# Reshaping a minibinder against a Piscirickettsia adenylyltransferase

A glutamine sits on a target helix amid proline, valine and leucine, offering a polar amide in otherwise greasy surroundings. It belongs to a probable nicotinate-nucleotide adenylyltransferase from Piscirickettsia, shown here as a sequence that may be one domain of the protein. The binder is a helical miniprotein of 69 residues.

Target sequence: MIPCVDTDTRHVALFGGTFDPIHSGHLRIAYELYQTCFFDEFAFIPCYQPVHKAENQGVPVQVRLAMLESALEATPFVIEHAEIERAGPSYAVDTLENLKKMHVKRHYYFIMGADSLLSFHKWQRFERLFELVHLVVVGRPGYVVNERSAIMAYLQGRLVDSLEQLQSEEAGLVYISPWMMLDISSTMVRERLKKNESIRYLVPEPVEQMILQLNCYK

Starting binder: SRRRRRRRLALLAVLLEEMQAGNEGAEDFYKALSKYLDSDSEADLEAALSNPAQKKRYDELEAQFDASQ

Predicted starting complex, target first:
Amino acid sequence: MIPCVDTDTRHVALFGGTFDPIHSGHLRIAYELYQTCFFDEFAFIPCYQPVHKAENQGVPVQVRLAMLESALEATPFVIEHAEIERAGPSYAVDTLENLKKMHVKRHYYFIMGADSLLSFHKWQRFERLFELVHLVVVGRPGYVVNERSAIMAYLQGRLVDSLEQLQSEEAGLVYISPWMMLDISSTMVRERLKKNESIRYLVPEPVEQMILQLNCYK
Amino acid sequence: SRRRRRRRLALLAVLLEEMQAGNEGAEDFYKALSKYLDSDSEADLEAALSNPAQKKRYDELEAQFDASQ
Repeated sequence: MIPCVDTDTRHVALFGGTFDPIHSGHLRIAYELYQTCFFDEFAFIPCYQPVHKAENQGVPVQVRLAMLESALEATPFVIEHAEIERAGPSYAVDTLENLKKMHVKRHYYFIMGADSLLSFHKWQRFERLFELVHLVVVGRPGYVVNERSAIMAYLQGRLVDSLEQLQSEEAGLVYISPWMMLDISSTMVRERLKKNESIRYLVPEPVEQMILQLNCYK
Repeated sequence: SRRRRRRRLALLAVLLEEMQAGNEGAEDFYKALSKYLDSDSEADLEAALSNPAQKKRYDELEAQFDASQ
């Protein structure tokens, strides 16, 4: 008799960002990934950012979190508070090591844009991250990943051709997806608000309402 | 609830105003507000609003958001 080992592994997507503010580009790509039915849980990870250092660029983490909560209210997505709770320098490797200690039998899939992948080799202890997670990369307008990109040296032997192939290992594989993020960024939203231009349809309606009520990003 | 959402909105508005103005009490308010948002306790809310000027501003904003509902 083969020993009965609990193999109910959960597949958890992690989408990290400042979300300053959360916008429709974030939600659109999250839904695109969600519709694959590959993940058991899809979590947004807002980072901690000291308010006093973000003059004229952002808002306090409490405001960013309130906007994120309002954006996700009617969605199946959850918020992972691990980075906010640490309240110190937010390195993905520390967050992911903590999550792996807290939860057994989970495989993590770190969602990032092509722009983030291109600089991934500059992340704190980035090689450790391959031991903790798989990478799921989505396209970002204006960014091209090719064999001349510095990161490619570290992707050798890790690239797979489908989401499903990521299940062959616990971590360390990379899927560069055909999906493209909408051409919306938090910087674009903040710049339009500074110019007193409309952000209608660039962010979810509850986020737009909160930004206007709080007079954010002016 | 609507009352709770209005209360949180007014507190966040006070925080933004304090930070943008660079007021000396902004850091203390930031910490007290963070504690209240984690605990959702009336004691933490009372502590967060212990500064009379911030309390006054909060009351004005809460009334403002109530009228806009």

Every structure and outcome here is computed, and none has been checked by experiment.

That glutamine is the target's Gln62. At the start, the binder's first helix lays leucines across target Pro60, Gln62, Val63, Gln213 and Leu214, while its arginines pair with Glu69 and Glu73. The second helix also meets Gln62. Each design below is compared with the incumbent, the best design up to that point.

## Valine in place of Leu15

What does valine in place of the binder's Leu15 do?

Prediction: The score is essentially unchanged, and the incumbent stays.

Leucine rests against target Pro60 and Gln62, whereas the shorter valine reaches only Pro60. Binder Tyr30 loses a hydrogen bond to target Tyr48, but its backbone gains one to Gln62, and binder Leu33 also settles against Gln62. These shifts may cancel out.

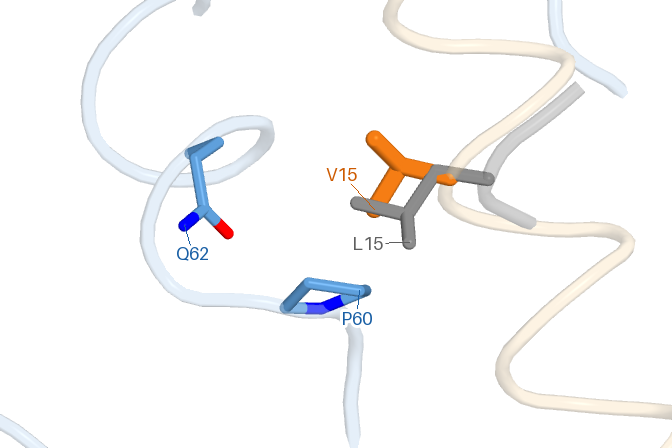
Valine in place of Leu15 beside target Pro60 and Gln62, with the old side chain gray, the new one orange and target residues blue. Each close-up shows one of several predicted models, with close polar atoms joined by dashes; a bond that most other predictions lack is treated as absent in the text.

## Leucine in place of Arg8

How does leucine in place of the binder's Arg8 fare?

Prediction: It outperforms the starting design in silico and becomes the incumbent.

The salt bridge to target Glu69 disappears, and leucine only grazes Ala66. Elsewhere, binder Arg5 gains a hydrogen bond to target Gln213, while binder Tyr30 gives up its bond to Tyr48 for contact with Pro60 and a backbone bond to Gln62. Exposed salt bridges often contribute little because water competes for both charges, so the benefit may come from a better-seated binder.

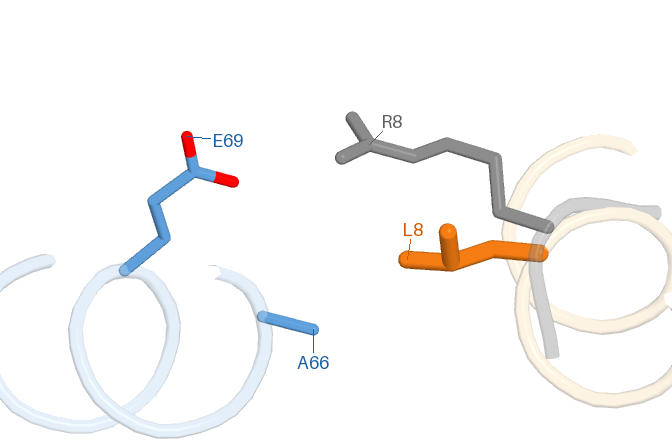
Leucine in place of Arg8, with target Ala66 and Glu69.

## Glutamine in place of Tyr30 and Ser68, isoleucine in place of Asp38

What happens with glutamine in place of the binder's Tyr30 and Ser68, plus isoleucine in place of Asp38?

Prediction: The design is far superior by the score, and all three swaps carry forward.

Tyrosine spreads over target Tyr48, Val51, Pro60, Val61 and Gln62. Glutamine concentrates on Gln62, keeping the backbone hydrogen bond and adding one through its side chain. Asp38 has no steady partner, but isoleucine lies against target His81 and Glu85, where an acid might be repelled. Binder Gln68 merely brushes target Gln213, and binder Arg4 picks up a salt bridge to Glu69. The amide pairing and the new packing are both plausible contributors, though no swap is tested alone.

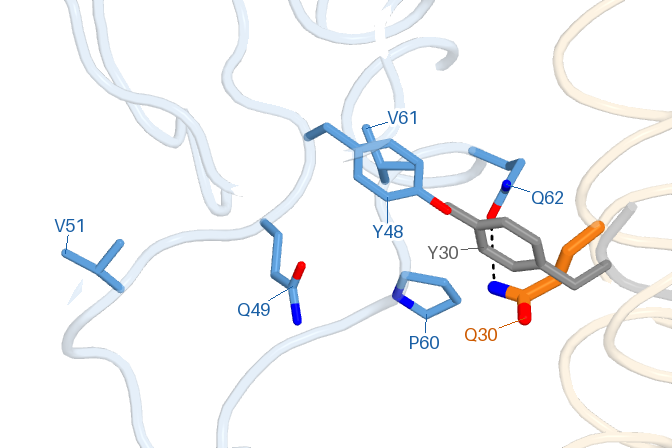
Glutamine in place of Tyr30, with target Tyr48, Val51, Pro60, Val61 and Gln62.

## Serine in place of Leu9

What follows from serine in place of the binder's Leu9?

Prediction: Binding is predicted to be much weaker, so leucine remains.

Leu9 nestles against target Met210, Gln213 and Leu214. Serine retains only Gln213, and binder Leu15 also loses touch with Pro60. A small polar side chain probably leaves this largely hydrophobic patch poorly covered.

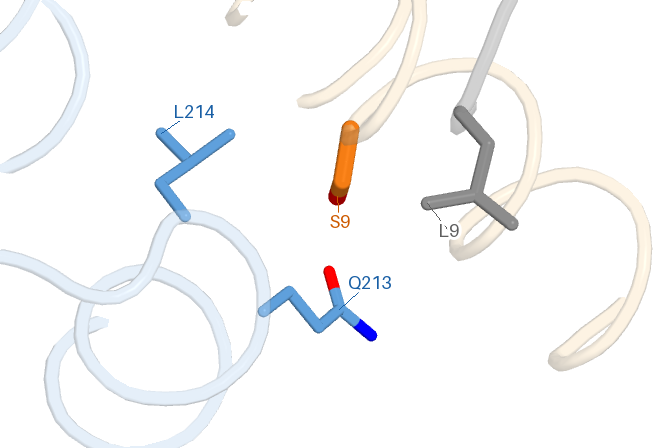
Serine in place of Leu9 near target Gln213 and Leu214, with the old binder laid onto the new pose.

## Phenylalanine in place of Leu37

How does the interface respond to phenylalanine in place of the binder's Leu37?

Prediction: The swap is computed to be unfavorable and is dropped.

Leucine contacts target Gln62 and Leu65. The ring keeps Leu65 and reaches Ala66 and Glu69, but leaves Gln62. Those new neighbors apparently do not compensate, perhaps because the rigid ring fits less well beside the glutamine.

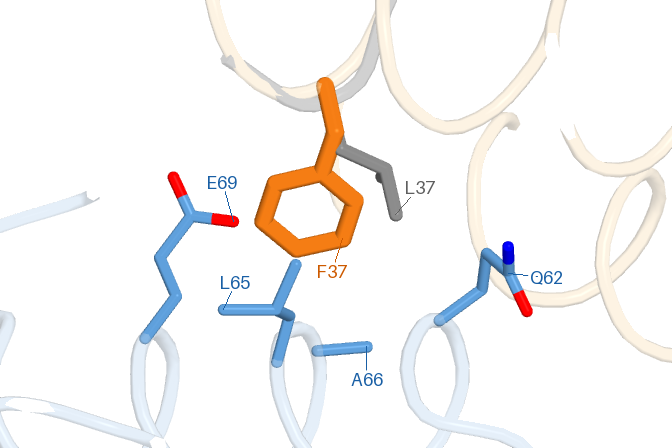
Phenylalanine in place of Leu37, with target Gln62, Leu65, Ala66 and Glu69.

## Lysine in place of Ala13

What comes of lysine in place of the binder's Ala13?

Prediction: The two designs are about level by the score, and alanine stays.

Alanine scarcely reaches target Leu214. Lysine lies along it and donates a hydrogen bond to its backbone. The cost of immobilizing a long, flexible side chain may offset that gain.

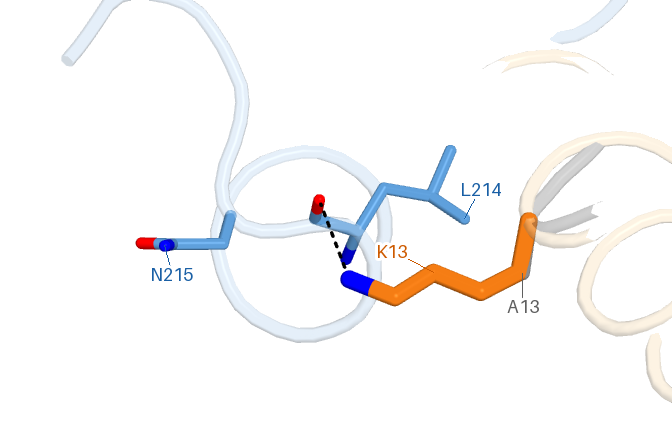
Lysine in place of Ala13, with target Leu214 and Asn215.

## Serine in place of Leu12, glutamine in place of Leu37, valine in place of Glu62

What if the binder takes serine in place of Leu12, glutamine in place of Leu37 and valine in place of its own Glu62?

Prediction: This design is predicted to bind more tightly and takes over as the incumbent.

Ser12 keeps leucine's contacts with target Val63 and Leu214 but lets go of Gln62. Gln37 preserves the packing against target Gln62 and Leu65 and adds a hydrogen bond to the Gln62 backbone. Binder position 62 has no steady target contact before or after.

Near the binder's tip, the Ser1 backbone bonds to target Glu73, Arg5 regains its salt bridge there, and Arg4 leans on Glu69. A smaller residue at 12 may let the helix settle differently, but the credit belongs to the set.

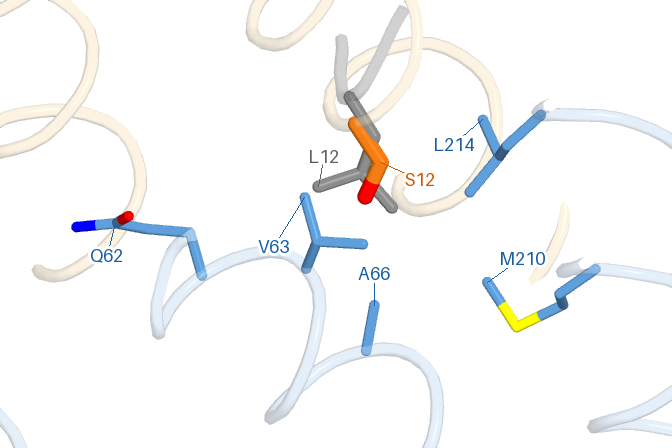
Serine in place of Leu12, with target Gln62, Val63, Ala66 and Leu214.

## Methionine in place of Gln30, arginine in place of Lys55, glutamate in place of Gln64

Where do methionine in place of Gln30, arginine in place of Lys55 and glutamate in place of Gln64 leave the binder?

Prediction: Performance in silico is about the same, so the incumbent holds.

Methionine loses the side-chain hydrogen bond to target Gln62 while keeping the packing and backbone bond. Binder positions 55 and 64 form no lasting target contacts in either version. The side-chain bond at 30 therefore looks dispensable here.

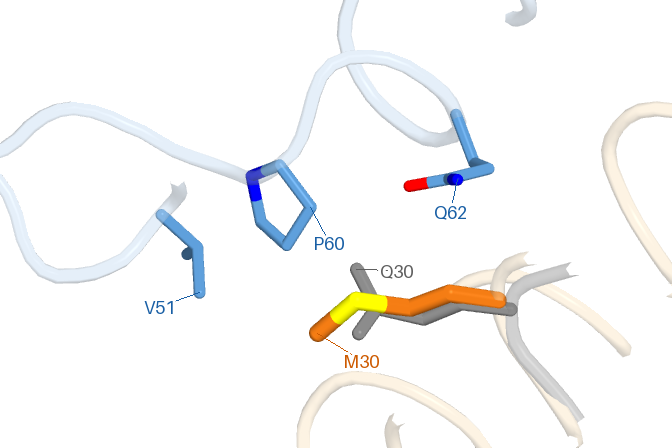
Methionine in place of Gln30, with target Val51, Pro60 and Gln62.

## Phenylalanine in place of Leu8, alanine in place of Leu15, isoleucine in place of Leu33

What is the effect of phenylalanine in place of the binder's Leu8, alanine in place of Leu15 and isoleucine in place of Leu33?

Prediction: The combination is computed to be strongly unfavorable and is discarded.

In the incumbent, Leu8 sits on target Ala66, Leu15 on Pro60 and Gln62, and Leu33 on Gln62. The variant cannot be placed reliably, so its contacts are unknown. Crowding at 8, lost coverage at 15 and altered branching at 33 are all possible causes.

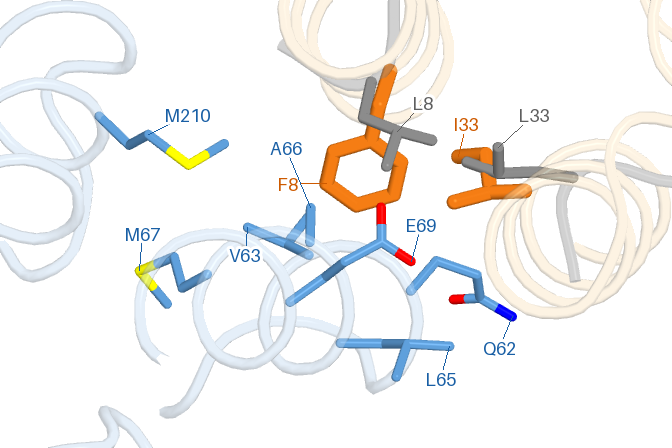
Phenylalanine in place of Leu8 and isoleucine in place of Leu33 near target Gln62 and Ala66, with the variant laid onto the earlier design's pose.

## Phenylalanine in place of Ala13, lysine in place of Leu33, glutamate in place of Gln37

How does the binder do with phenylalanine in place of Ala13, lysine in place of Leu33 and glutamate in place of Gln37?

Prediction: It underperforms by a wide margin in silico, and nothing is kept.

Again no trustworthy binding arrangement emerges. Ala13 only skims target Leu214 in the incumbent, while Leu33 and Gln37 both press against Gln62. Putting charges there could be costly, and glutamate lacks glutamine's hydrogen-bond donor, but the ring at 13 cannot be ruled out.

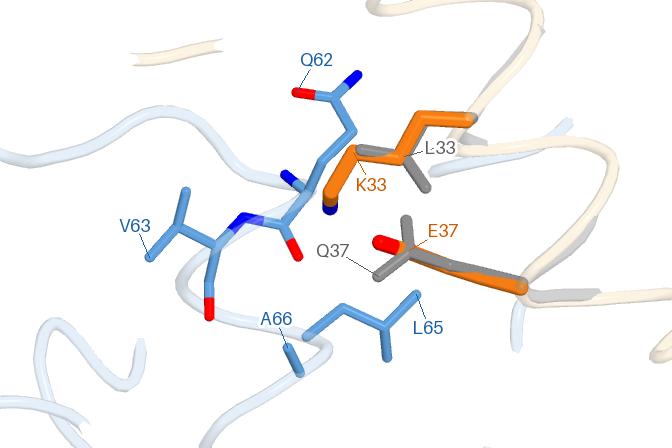
Glutamate in place of Gln37 and lysine in place of Leu33 near target Gln62 and Leu65, with the variant laid onto the earlier design's pose.

## Leucine in place of Gln30, isoleucine in place of Gln37, alanine in place of Ile38

What results from leucine in place of the binder's Gln30, isoleucine in place of Gln37 and alanine in place of Ile38?

Prediction: By the score this design is far inferior, leaving the incumbent in place.

Leu30 and Ile37 still touch target Gln62, but their positions no longer hydrogen-bond to it. Ala38 keeps target His81 and loses Glu85. Binder Leu15 also slips off Gln62, and Arg4 stops packing against Glu69. Losing both polar anchoring and coverage probably adds up, although the shares cannot be separated.

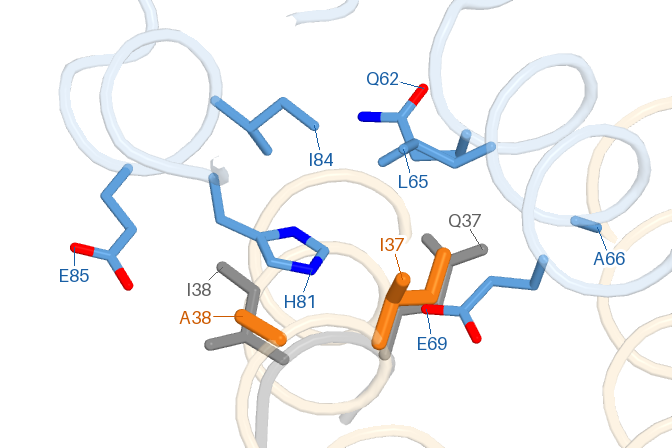
Isoleucine in place of Gln37 and alanine in place of Ile38, with target Gln62, Leu65, His81 and Glu85.

## Tyrosine in place of Ser1, lysine in place of Arg4, isoleucine in place of Leu9

What do tyrosine in place of the binder's Ser1, lysine in place of Arg4 and isoleucine in place of Leu9 bring?

Prediction: The design is predicted to bind far more weakly and is set aside.

Tyr1 loses the backbone hydrogen bond to target Glu73 and hardly meets that residue. Lys4 keeps the salt bridge to Glu69 without arginine's packing. Ile9 contacts target Met210, Gln213 and Leu214, just as leucine does. These modest differences do not readily explain so large a drop.

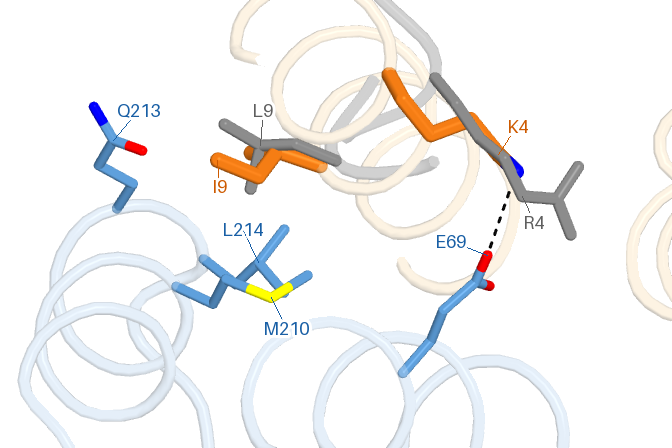
Isoleucine in place of Leu9 and lysine in place of Arg4, with target Glu69, Met210, Gln213 and Leu214.

## Leucine in place of Ser12, valine in place of Ile38, glutamate in place of Gln64

How do leucine in place of the binder's Ser12, valine in place of Ile38 and glutamate in place of Gln64 compare?

Prediction: Together they are computed to be unfavorable, so the incumbent continues.

Leu12 adds target Gln62 to serine's neighbors, Val63 and Leu214. Valine no longer holds target His81 or Glu85, and position 64 remains without a steady partner. The contacts that binder Ser1, Arg4 and Arg5 gained when Ser12 arrived now vanish. That suggests a small residue at 12 helps seat the helix tip, though the shortening at 38 could also explain the decline.

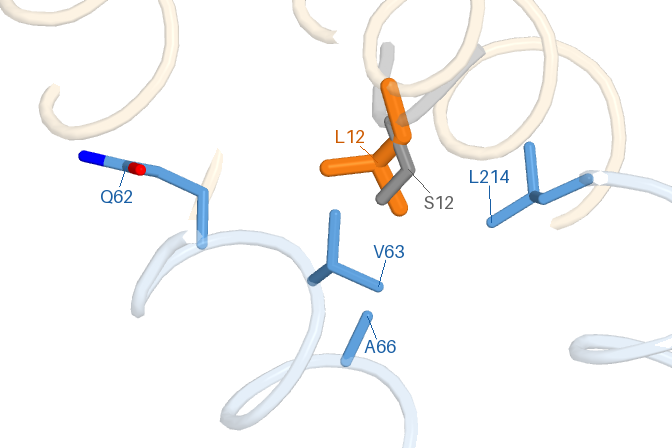
Leucine in place of Ser12, with target Gln62, Val63, Ala66 and Leu214.

## Glutamine in place of Arg4, asparagine in place of Met19, methionine in place of Gln30

What happens with glutamine in place of the binder's Arg4, asparagine in place of Met19 and methionine in place of Gln30?

Prediction: The variant underperforms the incumbent in silico and is not adopted.

Gln4 loses the salt bridge and only just reaches target Glu69, which binder Leu8 now touches. Asn19 reduces methionine's packing on target Pro60 to a glancing contact. Met30 again gives up the side-chain bond to Gln62. Since Met30 is tolerated in an earlier combination, positions 4 and 19 are the likelier causes.

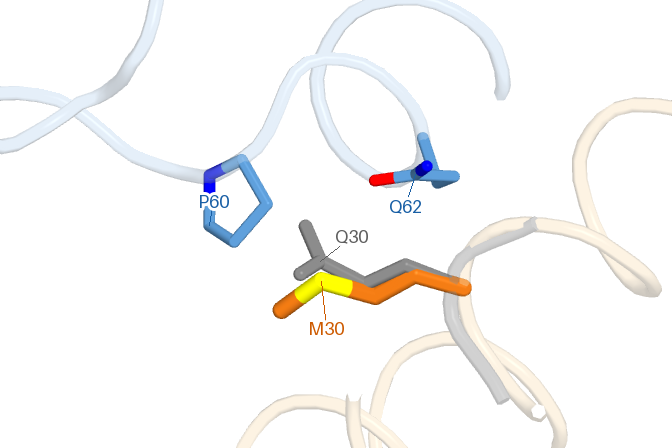
Methionine in place of Gln30, with target Pro60 and Gln62.

## Histidine in place of Leu9

What does histidine in place of the binder's Leu9 do?

Prediction: Histidine is inferior by the score, and leucine is retained.

The ring keeps leucine's contacts with target Met210, Gln213 and Leu214 and adds a hydrogen bond to Gln213. Binder Arg5 gains contact with target Ser70, while binder Ser12 loses Leu214. A flat, polar ring probably fits this patch less well than leucine, even with the added bond.

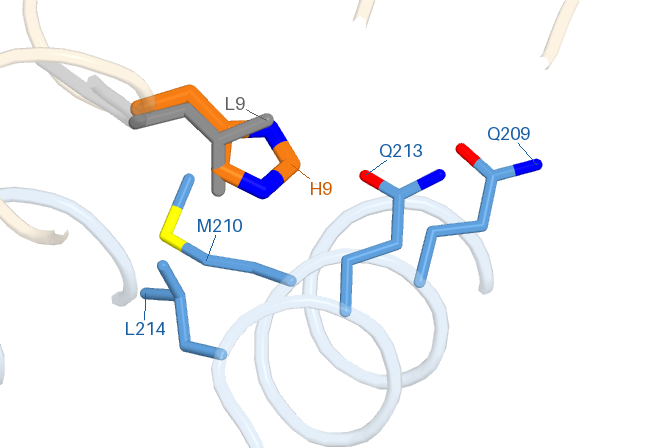
Histidine in place of Leu9, with target Met210, Gln213 and Leu214.

## What this target wants

The best design overall is far superior to the start by the score, and its interface is modelled with confidence. It carries Leu8, Ser12, Gln30, Gln37, Ile38, Val62 and Gln68.

Final binder: SRRRRRRLLALSAVLLEEMQAGNEGAEDFQKALSKYQISDSEADLEAALSNPAQKKRYDELVAQFDAQQ

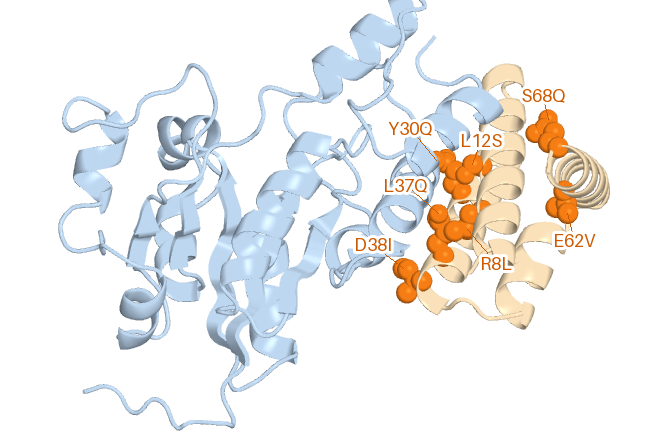
The whole final complex, with the target pale blue, the binder pale orange and side chains that differ from the start as orange spheres.

The predictions favor leucine at binder position 9, against target Met210, Gln213 and Leu214. Serine and histidine each underperform there, and isoleucine appears only in an unfavorable combination. The favored first helix also has leucine at 8, a small serine at 12, and nonpolar side chains at 15, 16 and 19 covering target Pro60. Valine is tolerated at 15. Arg4 and Arg5 supply positive charge opposite target Glu69 and Glu73.

Around target Gln62, the predictions favor uncharged packing combined with hydrogen bonds, supplied by binder Gln30, Leu33, Ser34 and Gln37. Methionine appears acceptable at 30. Isoleucine at 38 extends the interface to target His81 and Glu85, while binder Phe65 and Gln68 meet Gln213.

The clearest things to avoid are polar residues at 9 and phenylalanine at 37. Combined swaps also caution against charges at 33 and 37, shortening position 38, and stripping the hydrogen bonds to Gln62 from 30 and 37 together.